Designing a minibinder against bis(5'-adenosyl)-triphosphatase

The target is bis(5'-adenosyl)-triphosphatase from amniotes, an enzyme that cleaves dinucleoside polyphosphates. The site spans its N-terminal segment and nearby stretches of helix, strand and loop.

Target sequence: MSFRFGQHLIKPSVVFLKTELSFALVNRKPVVPGHVLVCPLRPVERFRDLRPDEVADLFQVTQRVGTVVEKHFHGTSLTFSMQDGPEAGQTVKHVHVHVLPRKAGDFHRNDSIYEKLQKHDKEEEDSPVSWRSEEEMAEEAAALRVYFQ

The binder has 94 residues and meets this site with its second and third helices.

Starting binder: SNLTPAQRAKLAELRARLAERRAKLQSVRARIEAAGPSMTKAQKEAFEDELVKIYAQAFDVALEGERAGLDEVLEPEEERLDREITELIEYLQQ

The predicted pose of the binder on its target:
Amino acid sequence: MSFRFGQHLIKPSVVFLKTELSFALVNRKPVVPGHVLVCPLRPVERFRDLRPDEVADLFQVTQRVGTVVEKHFHGTSLTFSMQDGPEAGQTVKHVHVHVLPRKAGDFHRNDSIYEKLQKHDKEEEDSPVSWRSEEEMAEEAAALRVYFQ
Amino acid sequence: SNLTPAQRAKLAELRARLAERRAKLQSVRARIEAAGPSMTKAQKEAFEDELVKIYAQAFDVALEGERAGLDEVLEPEEERLDREITELIEYLQQ
Repeated sequence: MSFRFGQHLIKPSVVFLKTELSFALVNRKPVVPGHVLVCPLRPVERFRDLRPDEVADLFQVTQRVGTVVEKHFHGTSLTFSMQDGPEAGQTVKHVHVHVLPRKAGDFHRNDSIYEKLQKHDKEEEDSPVSWRSEEEMAEEAAALRVYFQ
Repeated sequence: SNLTPAQRAKLAELRARLAERRAKLQSVRARIEAAGPSMTKAQKEAFEDELVKIYAQAFDVALEGERAGLDEVLEPEEERLDREITELIEYLQQ
């Protein structure tokens, strides 16, 4: 166990991409198939406190990850979301970009994804029993790693 | 403890790399302590940059260990290093 995401310790087995400044991991409770996270290595709470090279690397990694999950999960669009600060719904005090592959008809209103993301962060803290297994997460991370070889 | 010869060689390599990262961390910690609570913003940022590099290198060891089936054996050393690095980064952010 070697990675911190807020108060959570993340196993290497769920990480599918790492650079010198950022890492990407699969989600315990994906809102849609292929919902993943991209985070800076440094445990920074607010986006404004990232350094210029960290911002650049974060969004370069986000772009690469978006292309891969859209392809792998047969999406036709992407949602990228960052909740920065408590009034925006940030409950994990570590900058993270949600990456969600989207398909026609996955929600009847596009704004519903925002409401699901707010619930997603809260539910991650509330109930370990409702989370995907470590084995399921590790299998997904292994499948995604193939695209970055 | 029934590691293959290849796993034993890899474990020795990864432990040596962790020991090197820990030595660098102790050097940075000593310099942070010597600078004291009156550090400038520029000093804090420079120390954070050093700590992030150490963290990224420790992260590489953890990923290689997972691939080699050595994650459980290395976990205590990796967790101690992770905790020490992240605690120092959090201290510098105050």

All structures here are computed, and each change in binding reflects how a prediction model rates that mutant's interface, with nothing measured. Every mutation is made in the binder, and each mutant is built from and compared with the incumbent, the best design so far.

Mutant 1. Problem: What happens when p.Ile54Val trims one carbon from a side chain in helix 2? Solution: The mutation is predicted to diminish binding, so the starting design remains the incumbent. Neither isoleucine nor valine makes lasting contact with the target. Elsewhere, binder Ala58 gains contact with target Met1, and binder Asp60 is no longer near the like charge of target Glu20. These shifts do not explain the loss.

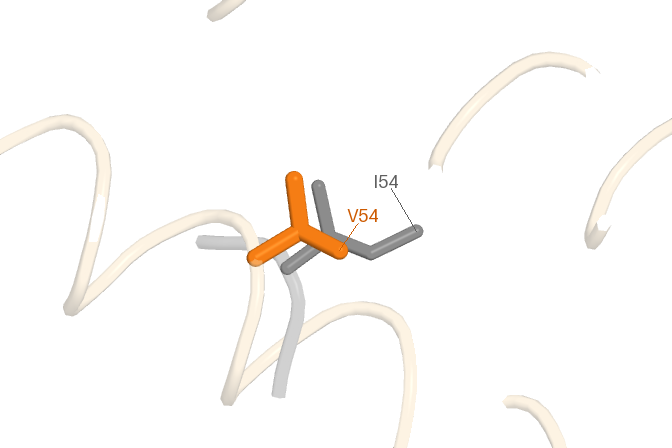
The site of p.Ile54Val, with the old side chain gray and the new one orange; target residues, blue in the close-ups, are here too distant to be drawn. Throughout, dashed lines are the polar contacts of just the one model drawn; the description keeps to bonds found in a majority of the models.

Mutant 2. Problem: How does the binder fare with p.Ala58Gly in helix 2 and p.Ile89Phe in helix 3? Solution: Together they are predicted to diminish binding, and the pair is dropped. Phe89 keeps isoleucine's contact with target Pro43 and adds target Arg42, while position 58 has no stable partner before or after. Binder Phe59 trades target Phe23 and Leu41 for Pro12, and the backbone of binder Ala56 loses its hydrogen bond to target Lys18. Glycine may loosen the helix, but this mutant alone cannot separate the two mutations.

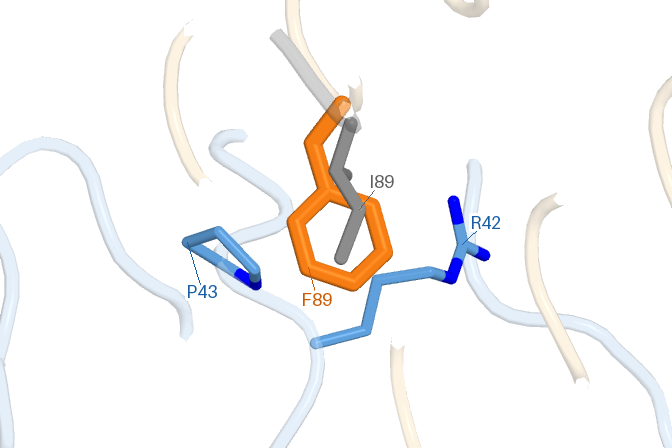
The p.Ile89Phe mutation beside target Arg42 and Pro43.

Mutant 3. Problem: What does p.Ile89Phe do on its own? Solution: It is predicted to boost binding, and this mutant becomes the incumbent. The ring lies against both Arg42 and Pro43 of the target, where isoleucine reaches only the proline, and binder Glu48 also settles against that arginine. A broad aromatic face probably covers this loop better. The comparison also points to Gly58 as the liability in the previous pair.

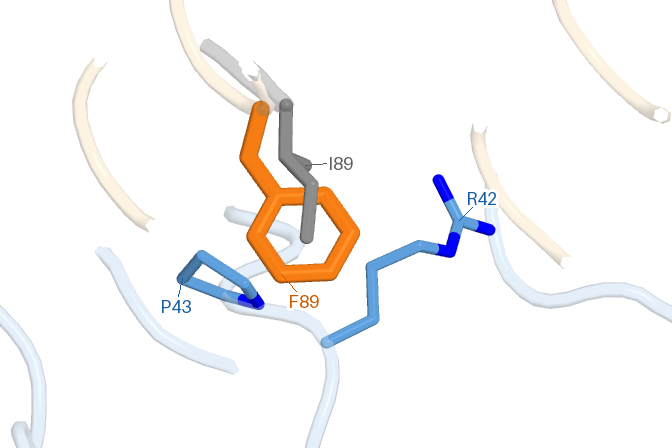
The p.Ile89Phe mutation alone, with target Arg42 and Pro43.

Mutant 4. Problem: What follows when p.Phe59Tyr adds a hydroxyl to a ring in helix 2? Solution: Predicted binding diminishes sharply, and the incumbent stands. Phe59 nestles among target Phe3, Val15, Lys18, Phe23 and Leu41. The tyrosine mutant cannot be placed reliably on the target, so its contacts are unknown. Plausibly, this largely hydrophobic patch has no room for a longer side chain with a polar tip.

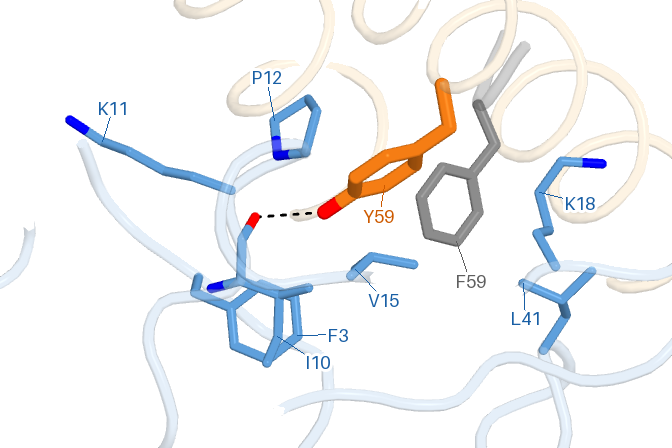
The p.Phe59Tyr mutation among target residues including Phe3, Val15, Lys18 and Leu41.

Mutant 5. Problem: Does lengthening an acid in helix 3, through p.Asp82Glu, matter? Solution: Binding is predicted to stay about the same, and Asp82 is retained. Aspartate touches target Ser2 and forms a salt bridge with target Arg4, whereas glutamate only grazes these residues and target Leu9. That salt bridge apparently contributes little.

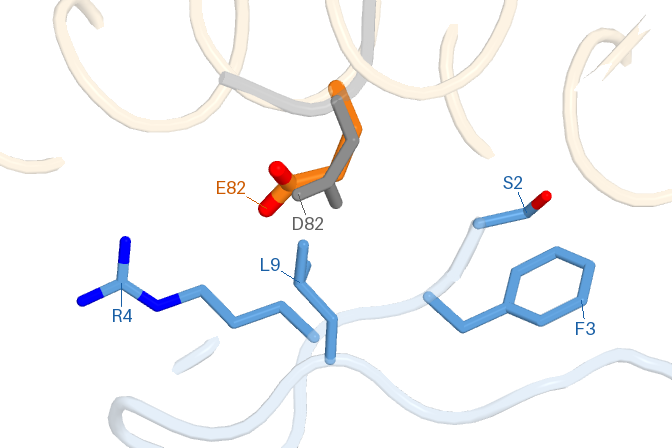
The p.Asp82Glu mutation with target Ser2, Phe3, Arg4 and Leu9.

Mutant 6. Problem: And what of the same exchange in helix 2, p.Asp60Glu? Solution: This one is predicted to diminish binding greatly and is discarded. Both acids form a salt bridge with target Lys18, and glutamate also leans against it. However, the backbone of binder Ala56 loses its hydrogen bond to that lysine, while binder Glu78 gains contact with target Met1. The extra methylene may push the lysine out of a favorable position.

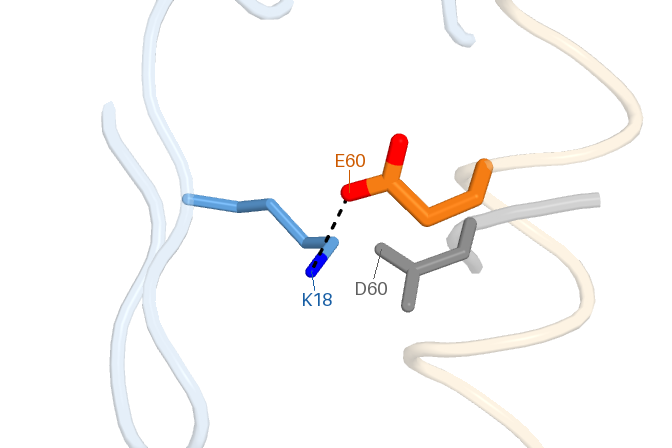
The p.Asp60Glu mutation next to target Lys18.

Mutant 7. Problem: What comes of replacing a charge in helix 3 with a flexible hydrophobic chain, p.Glu78Met? Solution: The prediction is essentially unchanged, so the incumbent keeps Glu78. Glutamate rests against target Ser2 and methionine against target Met1, which looks like an even trade along the N-terminus.

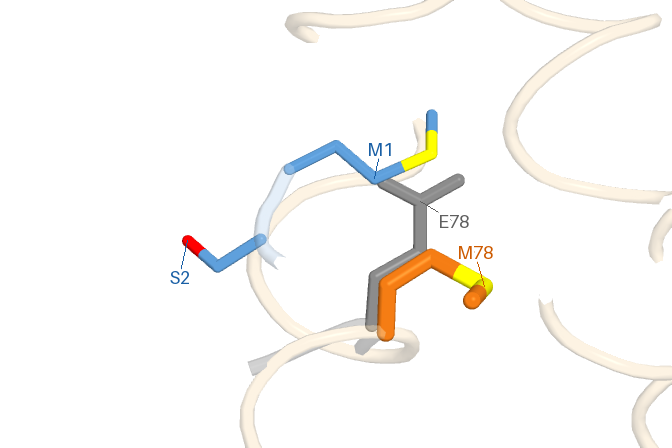
The p.Glu78Met mutation near target Met1 and Ser2.

Mutant 8. Problem: How does the interface respond when p.Tyr55Phe removes a hydroxyl from helix 2? Solution: Modelled binding is greatly diminished, and Tyr55 stays. Tyrosine hydrogen-bonds to the backbone of target Arg4 and touches target Leu41, whereas phenylalanine simply lies against target Ser2 and Phe3. Despite some new packing elsewhere, binder Glu45 and Glu48 lose polar links to target Arg51, as does binder Ala56 to target Lys18. The hydroxyl likely helps hold the whole helix in register.

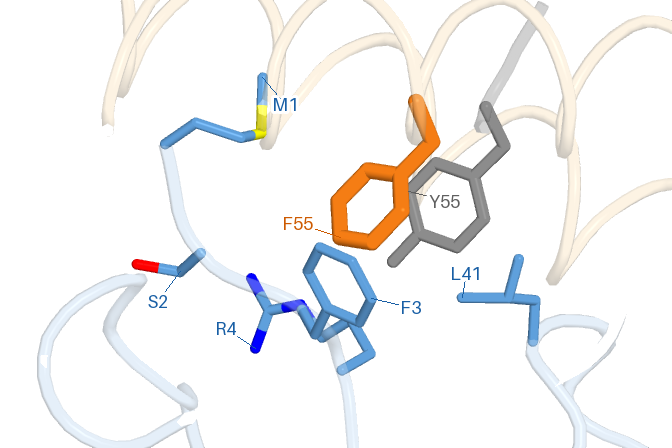
The p.Tyr55Phe mutation with target Met1, Ser2, Phe3, Arg4 and Leu41.

Mutant 9. Problem: What is the effect of p.Glu75Phe, which swaps an acid in helix 3 for a ring? Solution: Predicted binding holds about level, and the mutation is not carried forward. Both side chains touch target Met1, but only glutamate hydrogen-bonds to its backbone. Either that bond is worth little or the ring's packing makes up for it.

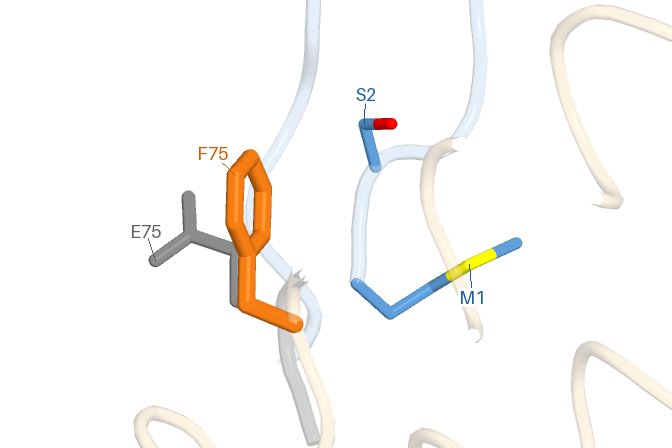
The p.Glu75Phe mutation beside target Met1 and Ser2.

Mutant 10. Problem: Suppose helix 3 takes two tryptophans, p.Thr86Trp and p.Phe89Trp. What then? Solution: The pair is predicted to diminish binding severely and is set aside. Trp86 keeps threonine's contact with target Arg4 and adds Pro43, while Trp89 covers target Arg42 and Pro43 as phenylalanine does. Binder Glu48, however, loses its salt bridge and packing with target Arg42, and binder Glu45 its backbone hydrogen bond to target Arg51. The bulk may crowd this loop, though neither tryptophan can be blamed individually.

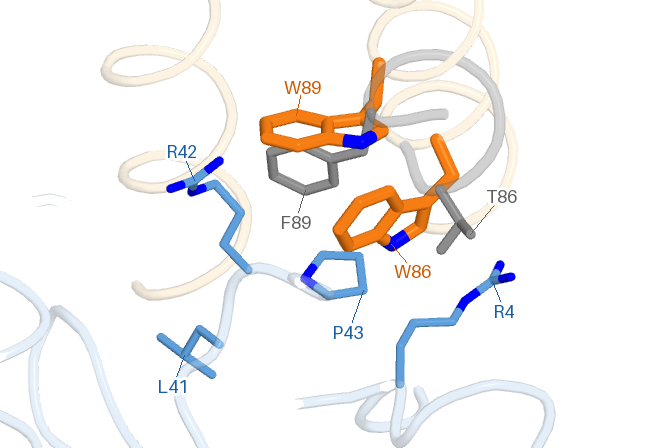
The p.Thr86Trp and p.Phe89Trp mutations with target Arg4, Leu41, Arg42 and Pro43.

Mutant 11. Problem: How does an aromatic ring do in place of an acid in helix 2, with p.Glu66Tyr? Solution: A boost in binding is predicted, and Tyr66 joins Phe89 in the incumbent. Old and new side chains both meet Pro12 and Ser13 in a target helix, and binder Glu78 picks up contact with target Met1. Since position 66 keeps its partners, the gain may lie in the quality of the fit: aromatic rings stack well on proline, which offers a carboxylate no complementary charge.

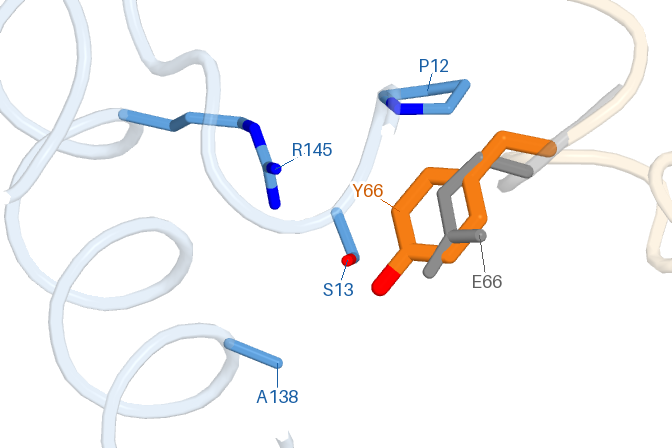
The p.Glu66Tyr mutation with target Pro12, Ser13, Ala138 and Arg145.

Mutant 12. Problem: What results from p.Ala56Ser and p.Phe59Leu, a turn apart in helix 2? Solution: They are predicted to boost binding, and both pass into the new incumbent. Ser56 gives up alanine's contact with target Glu20, keeps the backbone hydrogen bond to target Lys18, and adds one from its side chain. Leu59 retains target Phe3, Lys18 and Leu41, exchanging Val15 and Phe23 for Met1. New hydrogen bonds also join binder Tyr55 and Asp82 to the backbone of target Ser2, and binder Thr86 to target Arg4. The binder may seat more snugly on the N-terminal segment, but the credit belongs to the pair.

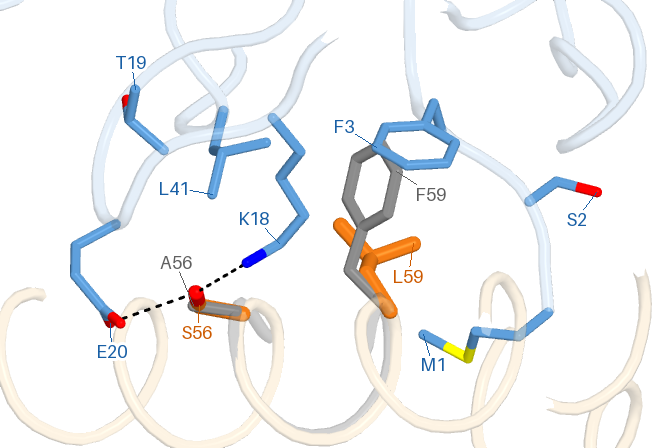
The p.Ala56Ser and p.Phe59Leu mutations among target residues including Met1, Phe3, Lys18, Glu20 and Leu41.

Mutant 13. Problem: Does neutralizing a helix 2 acid with p.Asp49Thr make a difference? Solution: Little change in binding is expected, and Asp49 remains. Its salt bridge to target Arg51 becomes a hydrogen bond from threonine, and binder Glu45 and Glu48 lose contacts with that arginine. Charge pairing with target Arg51 therefore seems dispensable here.

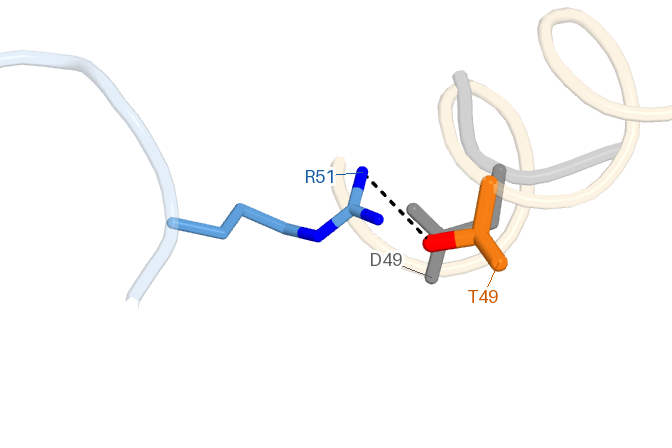
The p.Asp49Thr mutation facing target Arg51.

Mutant 14. Problem: What if helix 2 receives two rings, through p.Glu48Tyr and p.Ser56His? Solution: Computed binding diminishes steeply, leaving the incumbent in place. Tyr48 rests on target Arg42 but lacks glutamate's salt bridges to Arg42 and Arg51. His56 preserves serine's hydrogen bonds to target Lys18 and also reaches target Glu20 and the backbone of Thr19. Binder Asp82 loses its bond to target Ser2. Lost charge pairing or crowding at position 56 could outweigh the added contacts.

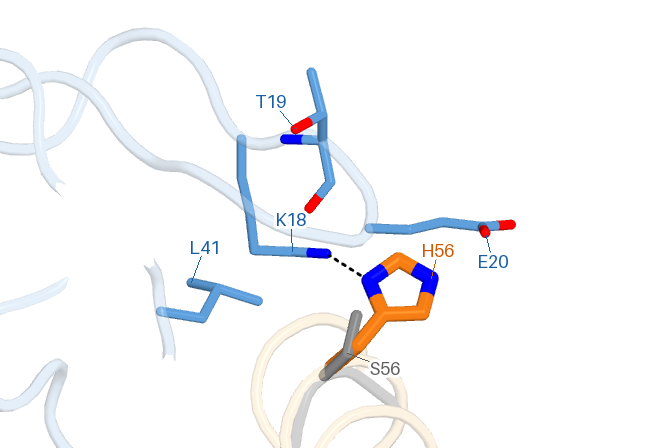
The p.Ser56His mutation with target Lys18, Thr19, Glu20 and Leu41.

Mutant 15. Problem: How do p.Glu48Arg and p.Ser56Tyr compare with the incumbent? Solution: They are predicted to diminish binding strongly, and neither is kept. Arg48 loses glutamate's salt bridges and finds no lasting partner, perhaps repelled by the target's arginines. Tyr56 leaves target Lys18 for Leu41 and the backbone of Arg42. Binder Glu45, Asp49 and Val52 also lose their arginine contacts, suggesting that this end of the helix lifts away, whether through charge, bulk or both.

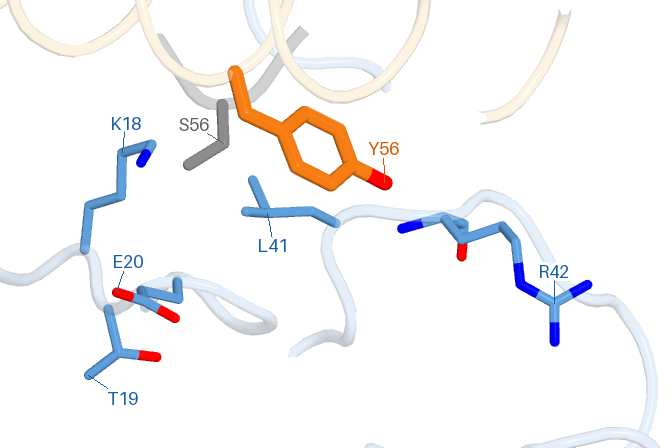
The p.Ser56Tyr mutation with target Lys18, Thr19, Glu20, Leu41 and Arg42.

Mutant 16. Problem: What happens when p.Ser56Glu and p.Tyr66Arg bring opposite charges into helix 2? Solution: Binding is predicted to diminish greatly, so the incumbent holds. The binder adopts a different pose. Glu56 lies against target Arg42 and Pro43, forming a salt bridge with the arginine in place of serine's bonds to target Lys18. Arg66 only brushes target Glu20, whereas tyrosine covers Pro12 and Ser13. With the whole binder shifted, the loss cannot be assigned to either mutation.

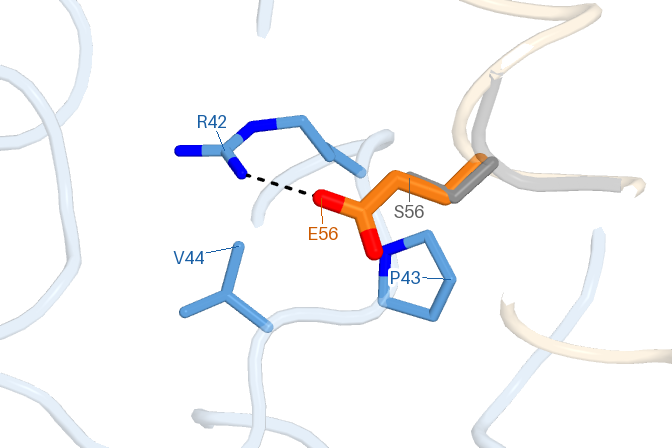
The p.Ser56Glu mutation with target Arg42, Pro43 and Val44, the old binder superimposed on the new pose.

The best design overall is mutant 12, which carries p.Ala56Ser, p.Phe59Leu, p.Glu66Tyr and p.Ile89Phe. It is predicted to bind far better than the starting design, and its interface is modelled with confidence.

Final binder: SNLTPAQRAKLAELRARLAERRAKLQSVRARIEAAGPSMTKAQKEAFEDELVKIYSQALDVALEGYRAGLDEVLEPEEERLDREITELFEYLQQ

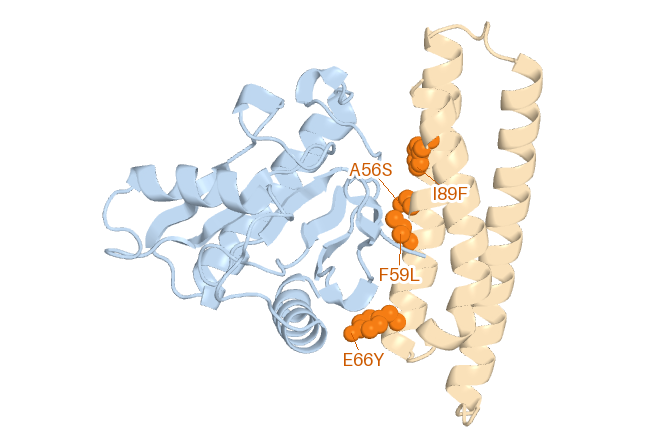
The final complex, with the target pale blue, the binder pale orange and the side chains that differ from the start as orange spheres.

What, then, does this target want? The predictions favor an interface carried mainly by helix 2. Binder Tyr55 needs its hydroxyl for the target's N-terminal backbone, while Leu59 and Leu63 supply hydrophobic surface around target Phe3. A small Ser56, favored together with Leu59, and a short acid at position 60 hold target Lys18. Toward the edges, binder Tyr66 and Phe89 lay aromatic rings on target Pro12 and Pro43. An acid at binder position 48 appears to suit target Arg42, although it is never mutated alone. Binder positions 49, 75, 78 and 82 tolerate the substitutions tried.

The predictions disfavor valine at binder position 54, phenylalanine at 55, glycine at 58, tyrosine at 59 and glutamate at 60. On the evidence of double mutants only, they also argue against paired tryptophans at 86 and 89 and against large side chains at 56.